Nanobody variants against a Roadblock/LC7 domain protein

Target, a Roadblock/LC7 domain-containing protein from candidate bacterial phyla: MNGQFSTITFTDAQIAKLEKFLNDFYTQTNVIWSILITNSGHLLVQRGFTNSFDVLTIAALTCNIFNSTMELAHIIGERNFSELFQEGSRVSLYYTALDGNYLLVSLFDDRTIPGVVKVASGEFSKNVKNILRKI

Starting nanobody, numbered sequentially along its chain: EVQLVESGGGVVQPGGSLRLSCAASGFTLGWYSMYWYRQAAGIERELIAYIDSKGDTYYVDSVKGRFTISRDNSENTMYLQMNSLRAEDTGLYYCATVATIGGELFAVWGQGTLVTVSS

Modelled complex:
């Protein structure tokens, strides 16, 4: 059906706003890196030292990890989870579900703490809501 | 493959109620934020409500208190309960979501279901 799909294109101005808000998040939290992705693994913006990582593979893996928690929630009769924290010995990952089918994923170490990342992720979510809600 | 189909539209008098359905196929509806849009004649589609993956809801002021969005994950279906309908609610109602297809972002729309509120 020809009318069933329309391309979602962010304007240069919208991308610049997303990049600004992600940069503010990055500088506020001291995370190693953050990515903004769709629940299907499409990368929108990134910030930090992701050059030493395969960011596209990381986007796909983190998306799949978070989607698995949604399947688990369904099976156990719970609403979908909105956050996931994976704690490692040297680094940790924080995931925050955003309105509009998006996910913020951040890698951090002992330069910050999970509580700071959680609060800043909530603020990021509020700041980008109107940009991401549009279709 | 990925498809949304609306149903439940019809003709109703002012003050009446209708329940719209949006059946999804090719993906798990409950993992994604889902949207209701409406389009009156000669106007661009307007967002009226959405439900996010957590189940939290949003409504524009013109429908708040009168419309309720919900979903049934076991049926892979979203609903819009419309109460206290007004003439200005007349229009074509679409459900939608965001999907990545072939590496690009799309809004995926249903074909729409017509709601006519007339005295």
């Amino acid at each position: 059906m020809n009318g069933q799909f329309s391309t979602i294109t962010f304007t240069d101005a919208q991308i610049a706003k997303l990049e600004k808000f992600l940069n503010d998040f990055y500088t506020q939290t001291n995370v190693i890196w953050s990515i903004l992705i769709t629940n299907s693994g499409h990368l929108l913006v990134q910030r930090g030292f992701t050059n030493s990582f395969d960011v596209l593979t990381i986007a796909a893996l983190t998306c799949n990890i978070f989607n698995s928690t949604m399947e688990l929630a369904h099976i156990i009769g719970e609403r979908n989870f909105s956050e996931l924290f994976q704690e490692g010995s040297r680094v940790s990952l924080y995931y925050t579900a955003l309105d509009g089918n998006y996910l913020l994923v951040s890698l951090f170490d002992d330069r910050t703490i999970p509580g700071v990342v959680k609060v800043a992720s909530g603020e990021f979510s509020k700041n980008v809501k109107n940009i991401l809600r549009k279709i | 493959e990925v498809q949304l189909v609306e149903s439940g539209g019809g003709v109703v008098q002012p003050g009446g109620s209708l329940r719209l359905s949006c059946a999804a196929s090719g993906f798990t509806l409950g993992w994604y934020s889902m949207y209701w849009y409406r389009q009156a004649a000669g106007i661009e589609r307007e967002l009226i409500a959405y439900i996010d993956s957590k189940g939290d809801t949003y409504y524009v002021d013109s429908v708040k208190g009168r419309f309720t969005i919900s979903r049934d994950n076991s049926e892979n279906t979203m609903y819009l309960q419309m109460n206290s309908l007004r003439a200005e609610d007349t229009g074509l109602y679409y459900c939608a979501t965001v999907a990545t297809i072939g590496g690009e972002l799309f809004a995926v729309w249903g074909q729409g279901t017509l709601v006519t509120v007339s005295s």

All structures and binding changes here are computed predictions, not laboratory measurements.

1. What happens with V to K at binder position 98, where the CDR3 valine rests against target I8 and N101? Result: The edit is predicted to be strongly beneficial, and this candidate becomes the current lead. Lysine keeps both contacts, reaches target I135, and hydrogen-bonds to target Y102 and the L132 backbone. Its long carbon stem probably replaces the valine's packing while delivering an amine to polar partners.

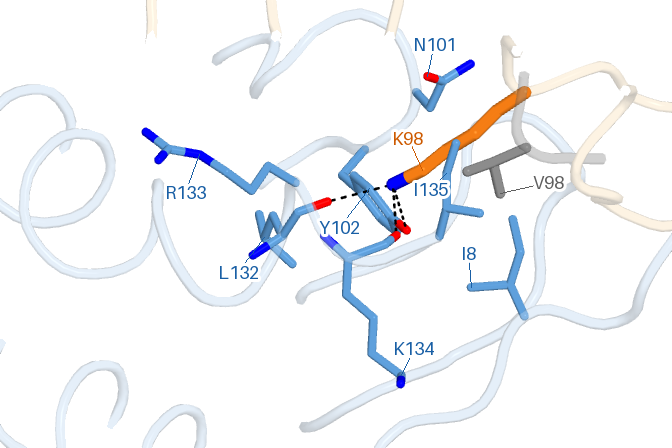
V to K at position 98 (old side chain gray, new orange), with target residues including I8, Y102, L132 and I135 in blue. Dashes in these pictures mark polar contacts in a single prediction; some don't hold up in repeat predictions, and the text doesn't count them.

2. Binder Y50 hydrogen-bonds to target D99 and lies against R133, while binder S53 grazes target R79 and N80. What do Y to K at position 50 and S to E at position 53 do? Result: The pair is predicted to be strongly deleterious. No reliable pose emerges, so contacts cannot explain the loss.

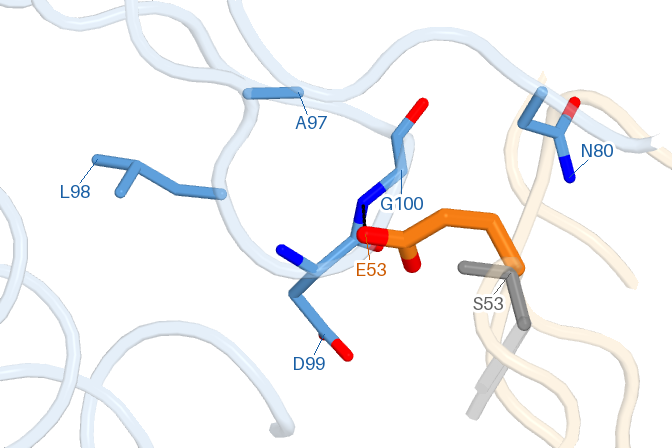
S to E at position 53, with target N80, D99 and G100.

3. How does T to W at position 100 fare, given that the threonine hydrogen-bonds to target N39 and touches S40? Result: Tryptophan is predicted to be strongly deleterious. Its placement is uncertain, but the rigid double ring may be too bulky beside this target loop.

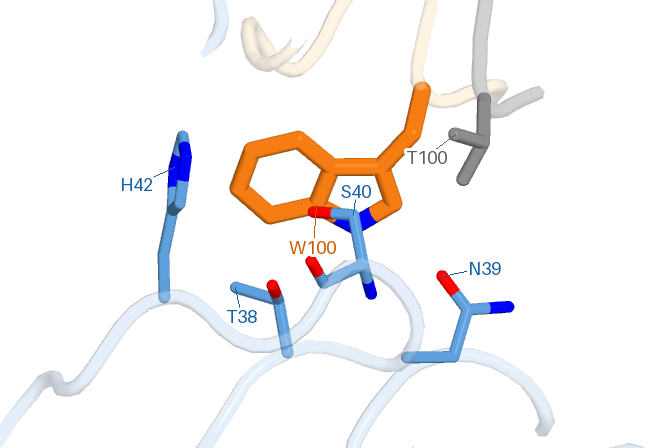
T to W at position 100, overlaid on the current lead's pose, with target N39, S40 and H42.

4. Binder G30 has no lasting target contact, while binder A107 pairs its backbone with target S6 and touches I135. What follows from G to Q at position 30 and A to H at position 107? Result: This candidate is predicted to be strongly deleterious, with no dependable pose. Histidine might crowd the backbone pairing, though either edit could be responsible.

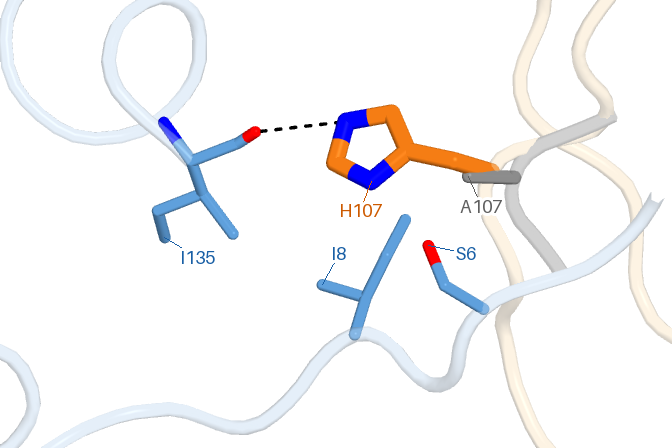
A to H at position 107, with target S6, I8 and I135.

5. What about T to K at position 100, replacing the threonine beside target N39 and S40? Result: The edit is predicted to be neutral, and threonine stays. Lysine touches both residues but lacks the hydrogen bond to N39. That bond therefore seems dispensable, and a flexible chain may fit where tryptophan does not.

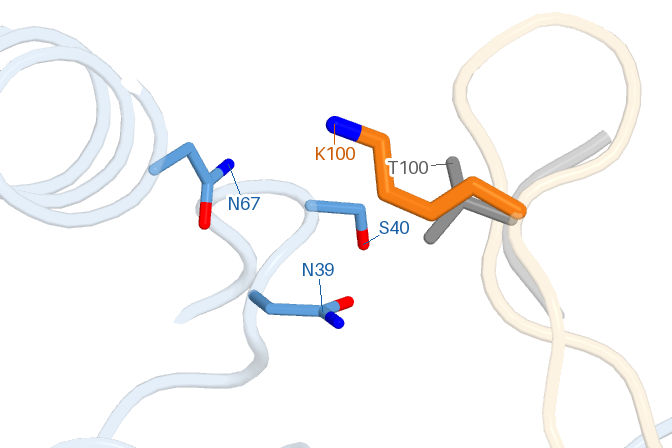
T to K at position 100, with target N39, S40 and N67.

6. Binder D52 has no consistent partner, and binder A107 meets target S6 and I135. What comes of D to K at position 52 with A to L at position 107? Result: Together they are predicted to be strongly deleterious. The complex cannot be placed with confidence, leaving the cause unresolved.

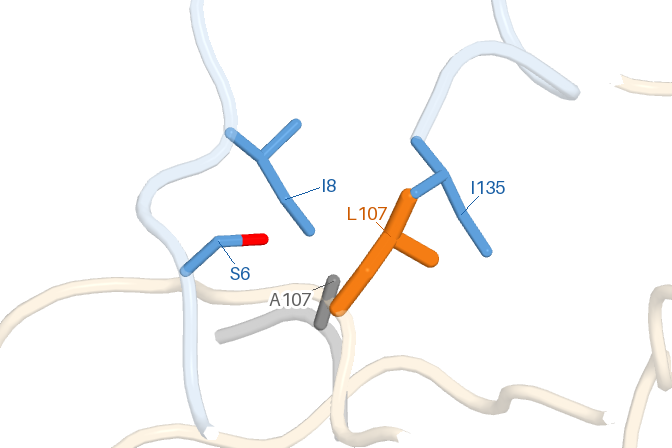
A to L at position 107, overlaid on the current lead's pose, with target S6, I8 and I135.

7. Binder S53 brushes target R79 and N80, and binder F106 lies on target F5 and T7. How do S to T at position 53 and F to M at position 106 fare? Result: The pair is predicted to be beneficial, and both edits enter the current lead. The threonine's backbone hydrogen-bonds to target R79, while methionine touches target F5, S6 and T7. A flexible chain may follow this strand more closely than a ring.

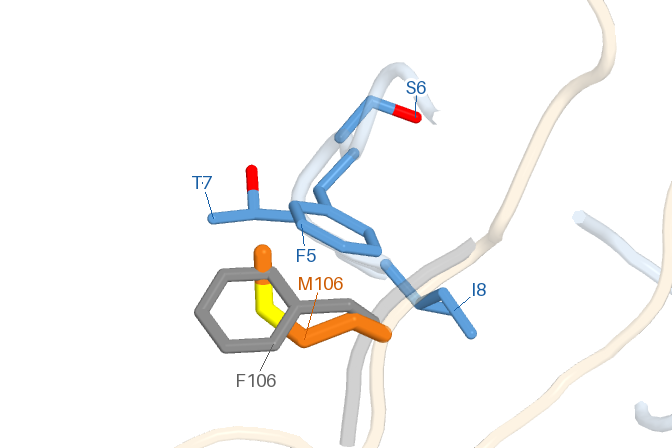
F to M at position 106, with target F5, S6, T7 and I8.

8. What does the reversal, T to S at position 53, do to a residue whose backbone bonds to target R79? Result: It is predicted to be neutral, so the current lead keeps threonine. Serine makes the same bond, suggesting that binder M106 supplies most of the preceding gain.

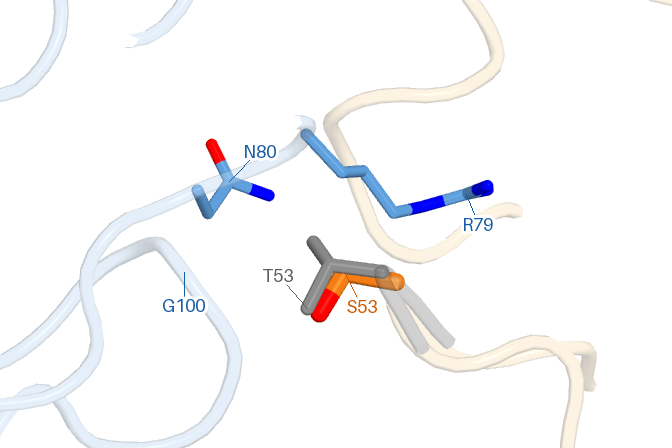
T to S at position 53, with target R79, N80 and G100.

9. Binder Y35 in CDR1 touches target R133 and I135 and hydrogen-bonds to the R133 backbone, while binder A99 has no regular contact. What happens with Y to R at position 35 and A to L at position 99? Result: This candidate is predicted to be beneficial and becomes the current lead. Arginine retains the hydrogen bond and the I135 contact, adding a salt bridge to target D99. Leucine finds no steady partner. Charge pairing is the likelier explanation, although the edits are not tested separately.

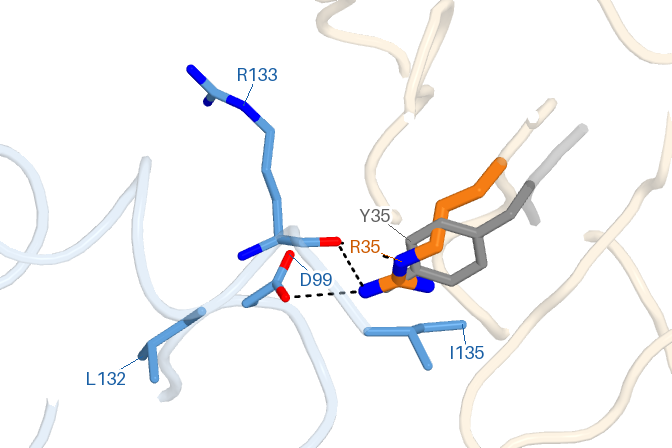
Y to R at position 35, with target D99, R133 and I135.

10. Binder S33 skims target D99 and N101, and binder R35 engages target D99, R133 and I135. What do S to T at position 33 and R to P at position 35 bring? Result: The combination is predicted to be strongly deleterious. Threonine hydrogen-bonds to target D99 and R133, but proline keeps only a faint contact with I135. The lost salt bridge probably matters, and proline may also distort the binder's backbone.

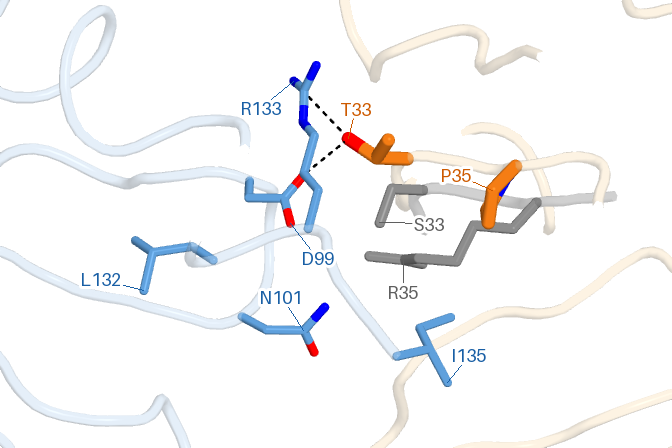
S to T at position 33 and R to P at position 35, with target D99, N101, R133 and I135.

11. Binder G103 hardly reaches target S40 and H42, while binder A107 pairs with target S6 and nestles against I8 and I135. What about G to Y at position 103 with A to L at position 107? Result: These edits are predicted to be deleterious. Tyrosine gains no firm contact, and leucine keeps the backbone bond but loses the packing. Every candidate that enlarges residue 107 has lost ground, suggesting limited room, though each carries a second edit.

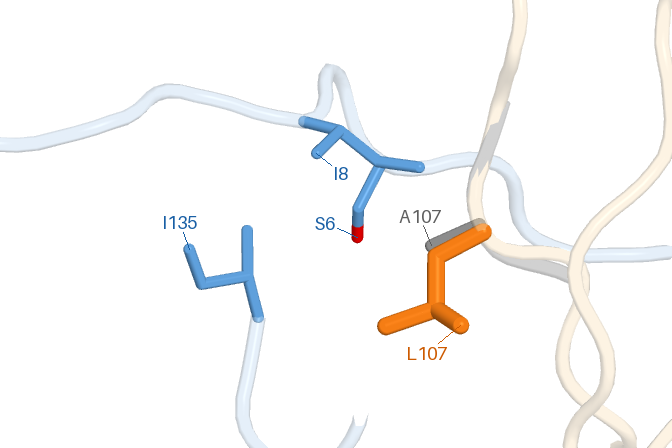
A to L at position 107, with target S6, I8 and I135.

12. Binder K98 touches target I8 and I135 and bonds to N101, Y102 and the L132 and K134 backbones, while binder G103 grazes target S40 and H42. How do K to L at position 98 and G to Q at position 103 fare? Result: The pair is predicted to be deleterious. Leucine still packs and keeps its backbone bond to target N101, but loses the other hydrogen bonds. Glutamine only brushes target S40. As with valine, hydrophobic contact alone seems to leave polar partners unused.

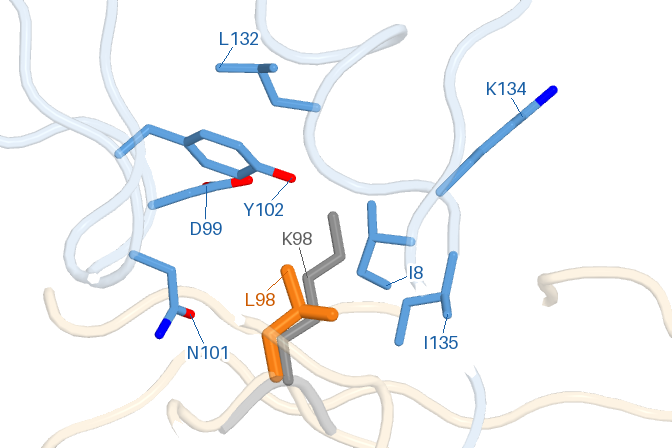
K to L at position 98, with target I8, Y102, L132, K134 and I135.

13. Binder W31 leans on target H74, and binder L105 sits among target I8, T38, N101 and Y102. What follows from W to H at position 31 and L to F at position 105? Result: This candidate is predicted to be deleterious. Both residues keep their partners, and histidine adds a hydrogen bond to target H74. Binder M106 loses touch with target T7, but the contacts offer no clear explanation.

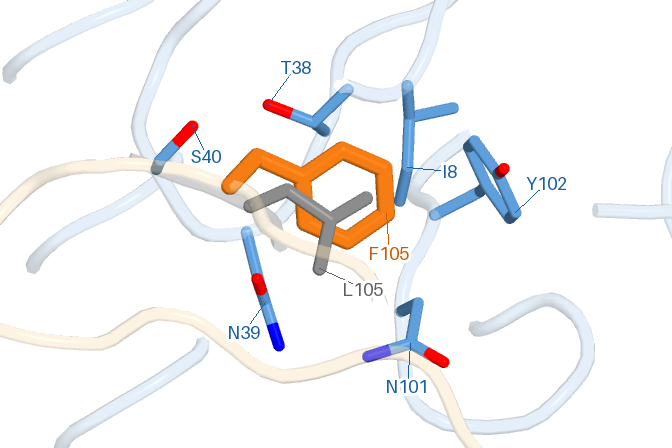
L to F at position 105, with target I8, T38, N101 and Y102.

14. Binder R35 bonds to target D99 and R133 and touches I135, while binder T53 here hydrogen-bonds to target N80. What do R to I at position 35 and T to N at position 53 do? Result: Together they are predicted to be deleterious. Asparagine touches target N80 and bonds to it through the binder backbone, while isoleucine keeps only the I135 contact. This again suggests that arginine's polar interactions matter.

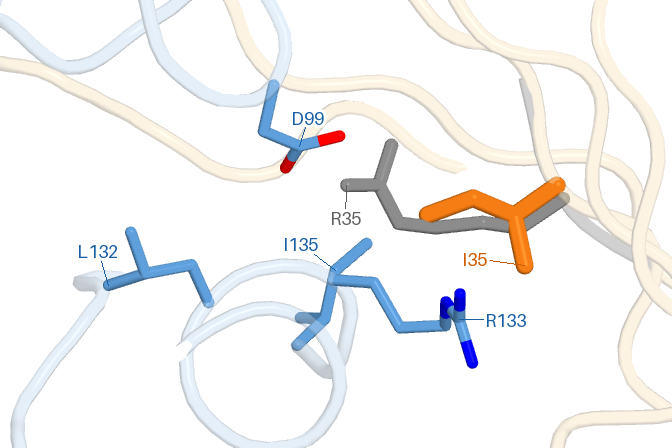
R to I at position 35, with target D99, R133 and I135.

15. Binder A96 lightly contacts target I135, and binder E104 hydrogen-bonds to target H42. What happens with A to S at position 96 and E to T at position 104? Result: The edits are predicted to be strongly deleterious. Serine remains marginal to the interface, and the shorter threonine loses the H42 bond. That loss may contribute, but the contacts do not readily explain so large a drop.

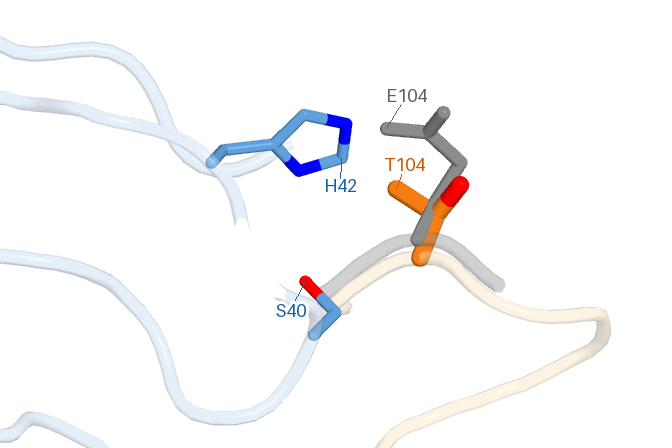
E to T at position 104, with target S40 and H42.

16. Binder I101 rests on target F5, and binder L105 contacts target I8, T38, N101 and Y102. What comes of I to Y at position 101 with L to E at position 105? Result: The combination is predicted to be deleterious. Tyrosine still meets target F5. Glutamate bonds to the target S40 backbone but retains only T38 among leucine's partners, so a charge probably suits this partly hydrophobic site poorly.

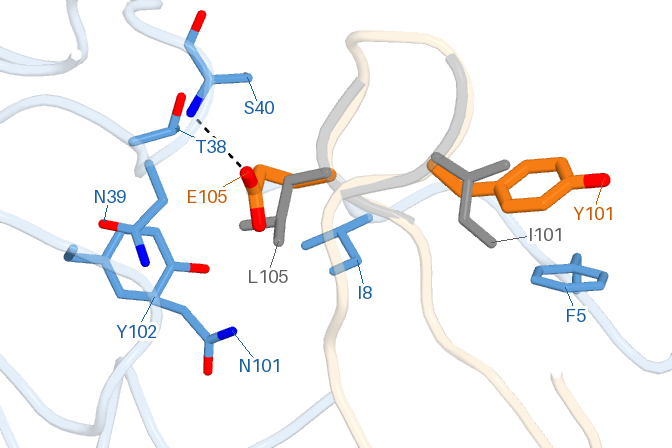
I to Y at position 101 and L to E at position 105, with target F5, I8, T38, S40 and Y102.

17. Binder Y50 bonds to target D99 and touches R133, while binder M106 runs along target F5, S6 and T7. What about Y to D at position 50 and M to F at position 106? Result: This pair is predicted to be strongly deleterious. Aspartate forms a salt bridge with target R133 but loses D99, and phenylalanine touches only target F5. The bridge apparently cannot repay the lost contacts, and an acid near target D99 may add repulsion.

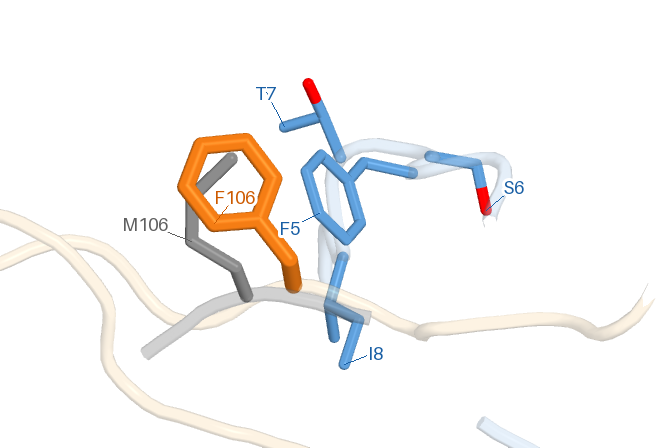
M to F at position 106, with target F5, S6, T7 and I8.

18. How does S to E at position 33 fare, where serine just reaches target D99 and N101? Result: The edit is predicted to be strongly deleterious. Glutamate puts a negative charge beside target D99, and binder Y50 loses its hydrogen bond to that residue. Repulsion between the acids is the likely cause.

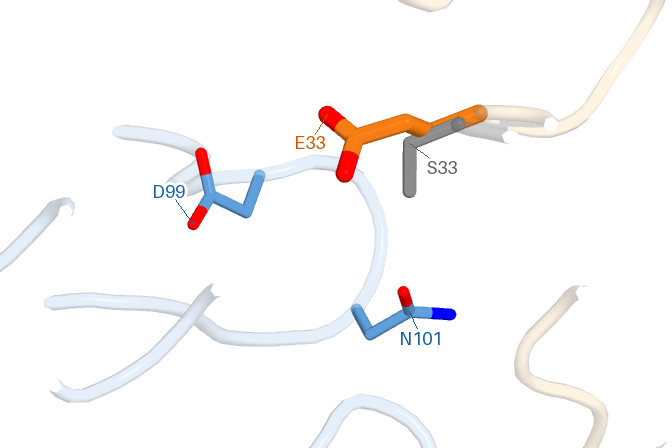
S to E at position 33, with target D99 and N101.

The best candidate overall carries V to K at position 98, S to T at position 53, F to M at position 106, Y to R at position 35 and A to L at position 99. Relative to the start, this set is predicted to be strongly beneficial, and the interface is modelled with confidence.

Its sequence: EVQLVESGGGVVQPGGSLRLSCAASGFTLGWYSMRWYRQAAGIERELIAYIDTKGDTYYVDSVKGRFTISRDNSENTMYLQMNSLRAEDTGLYYCATKLTIGGELMAVWGQGTLVTVSS

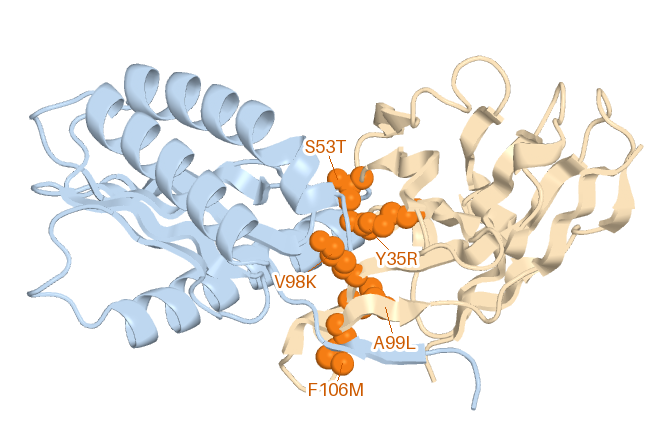
The whole final complex, with the target pale blue, the binder pale orange and side chains that differ from the start as orange spheres.

The predictions favor a binder that pairs the backbones of its A107 and W109 with the target strand at S6 and Q4, and lays hydrophobic side chains over target F5, I8 and I135. Flexible methionine is preferred at binder position 106, and paired edits suggest keeping leucine at 105 and a small alanine at 107. The clearest preference is lysine at binder position 98, which combines packing with hydrogen bonds to target Y102 and the backbone around L132. With less certainty, the predictions also favor binder R35 and Y50 facing target D99, and binder E104 facing target H42. Binder position 53 accepts serine or threonine, and position 100 accepts threonine or lysine.

They argue against an acid at binder position 33 and tryptophan at 100. On the evidence of paired edits, it also seems best to avoid proline or isoleucine at 35, a charge at 50, an acid at 105 and added bulk at 107.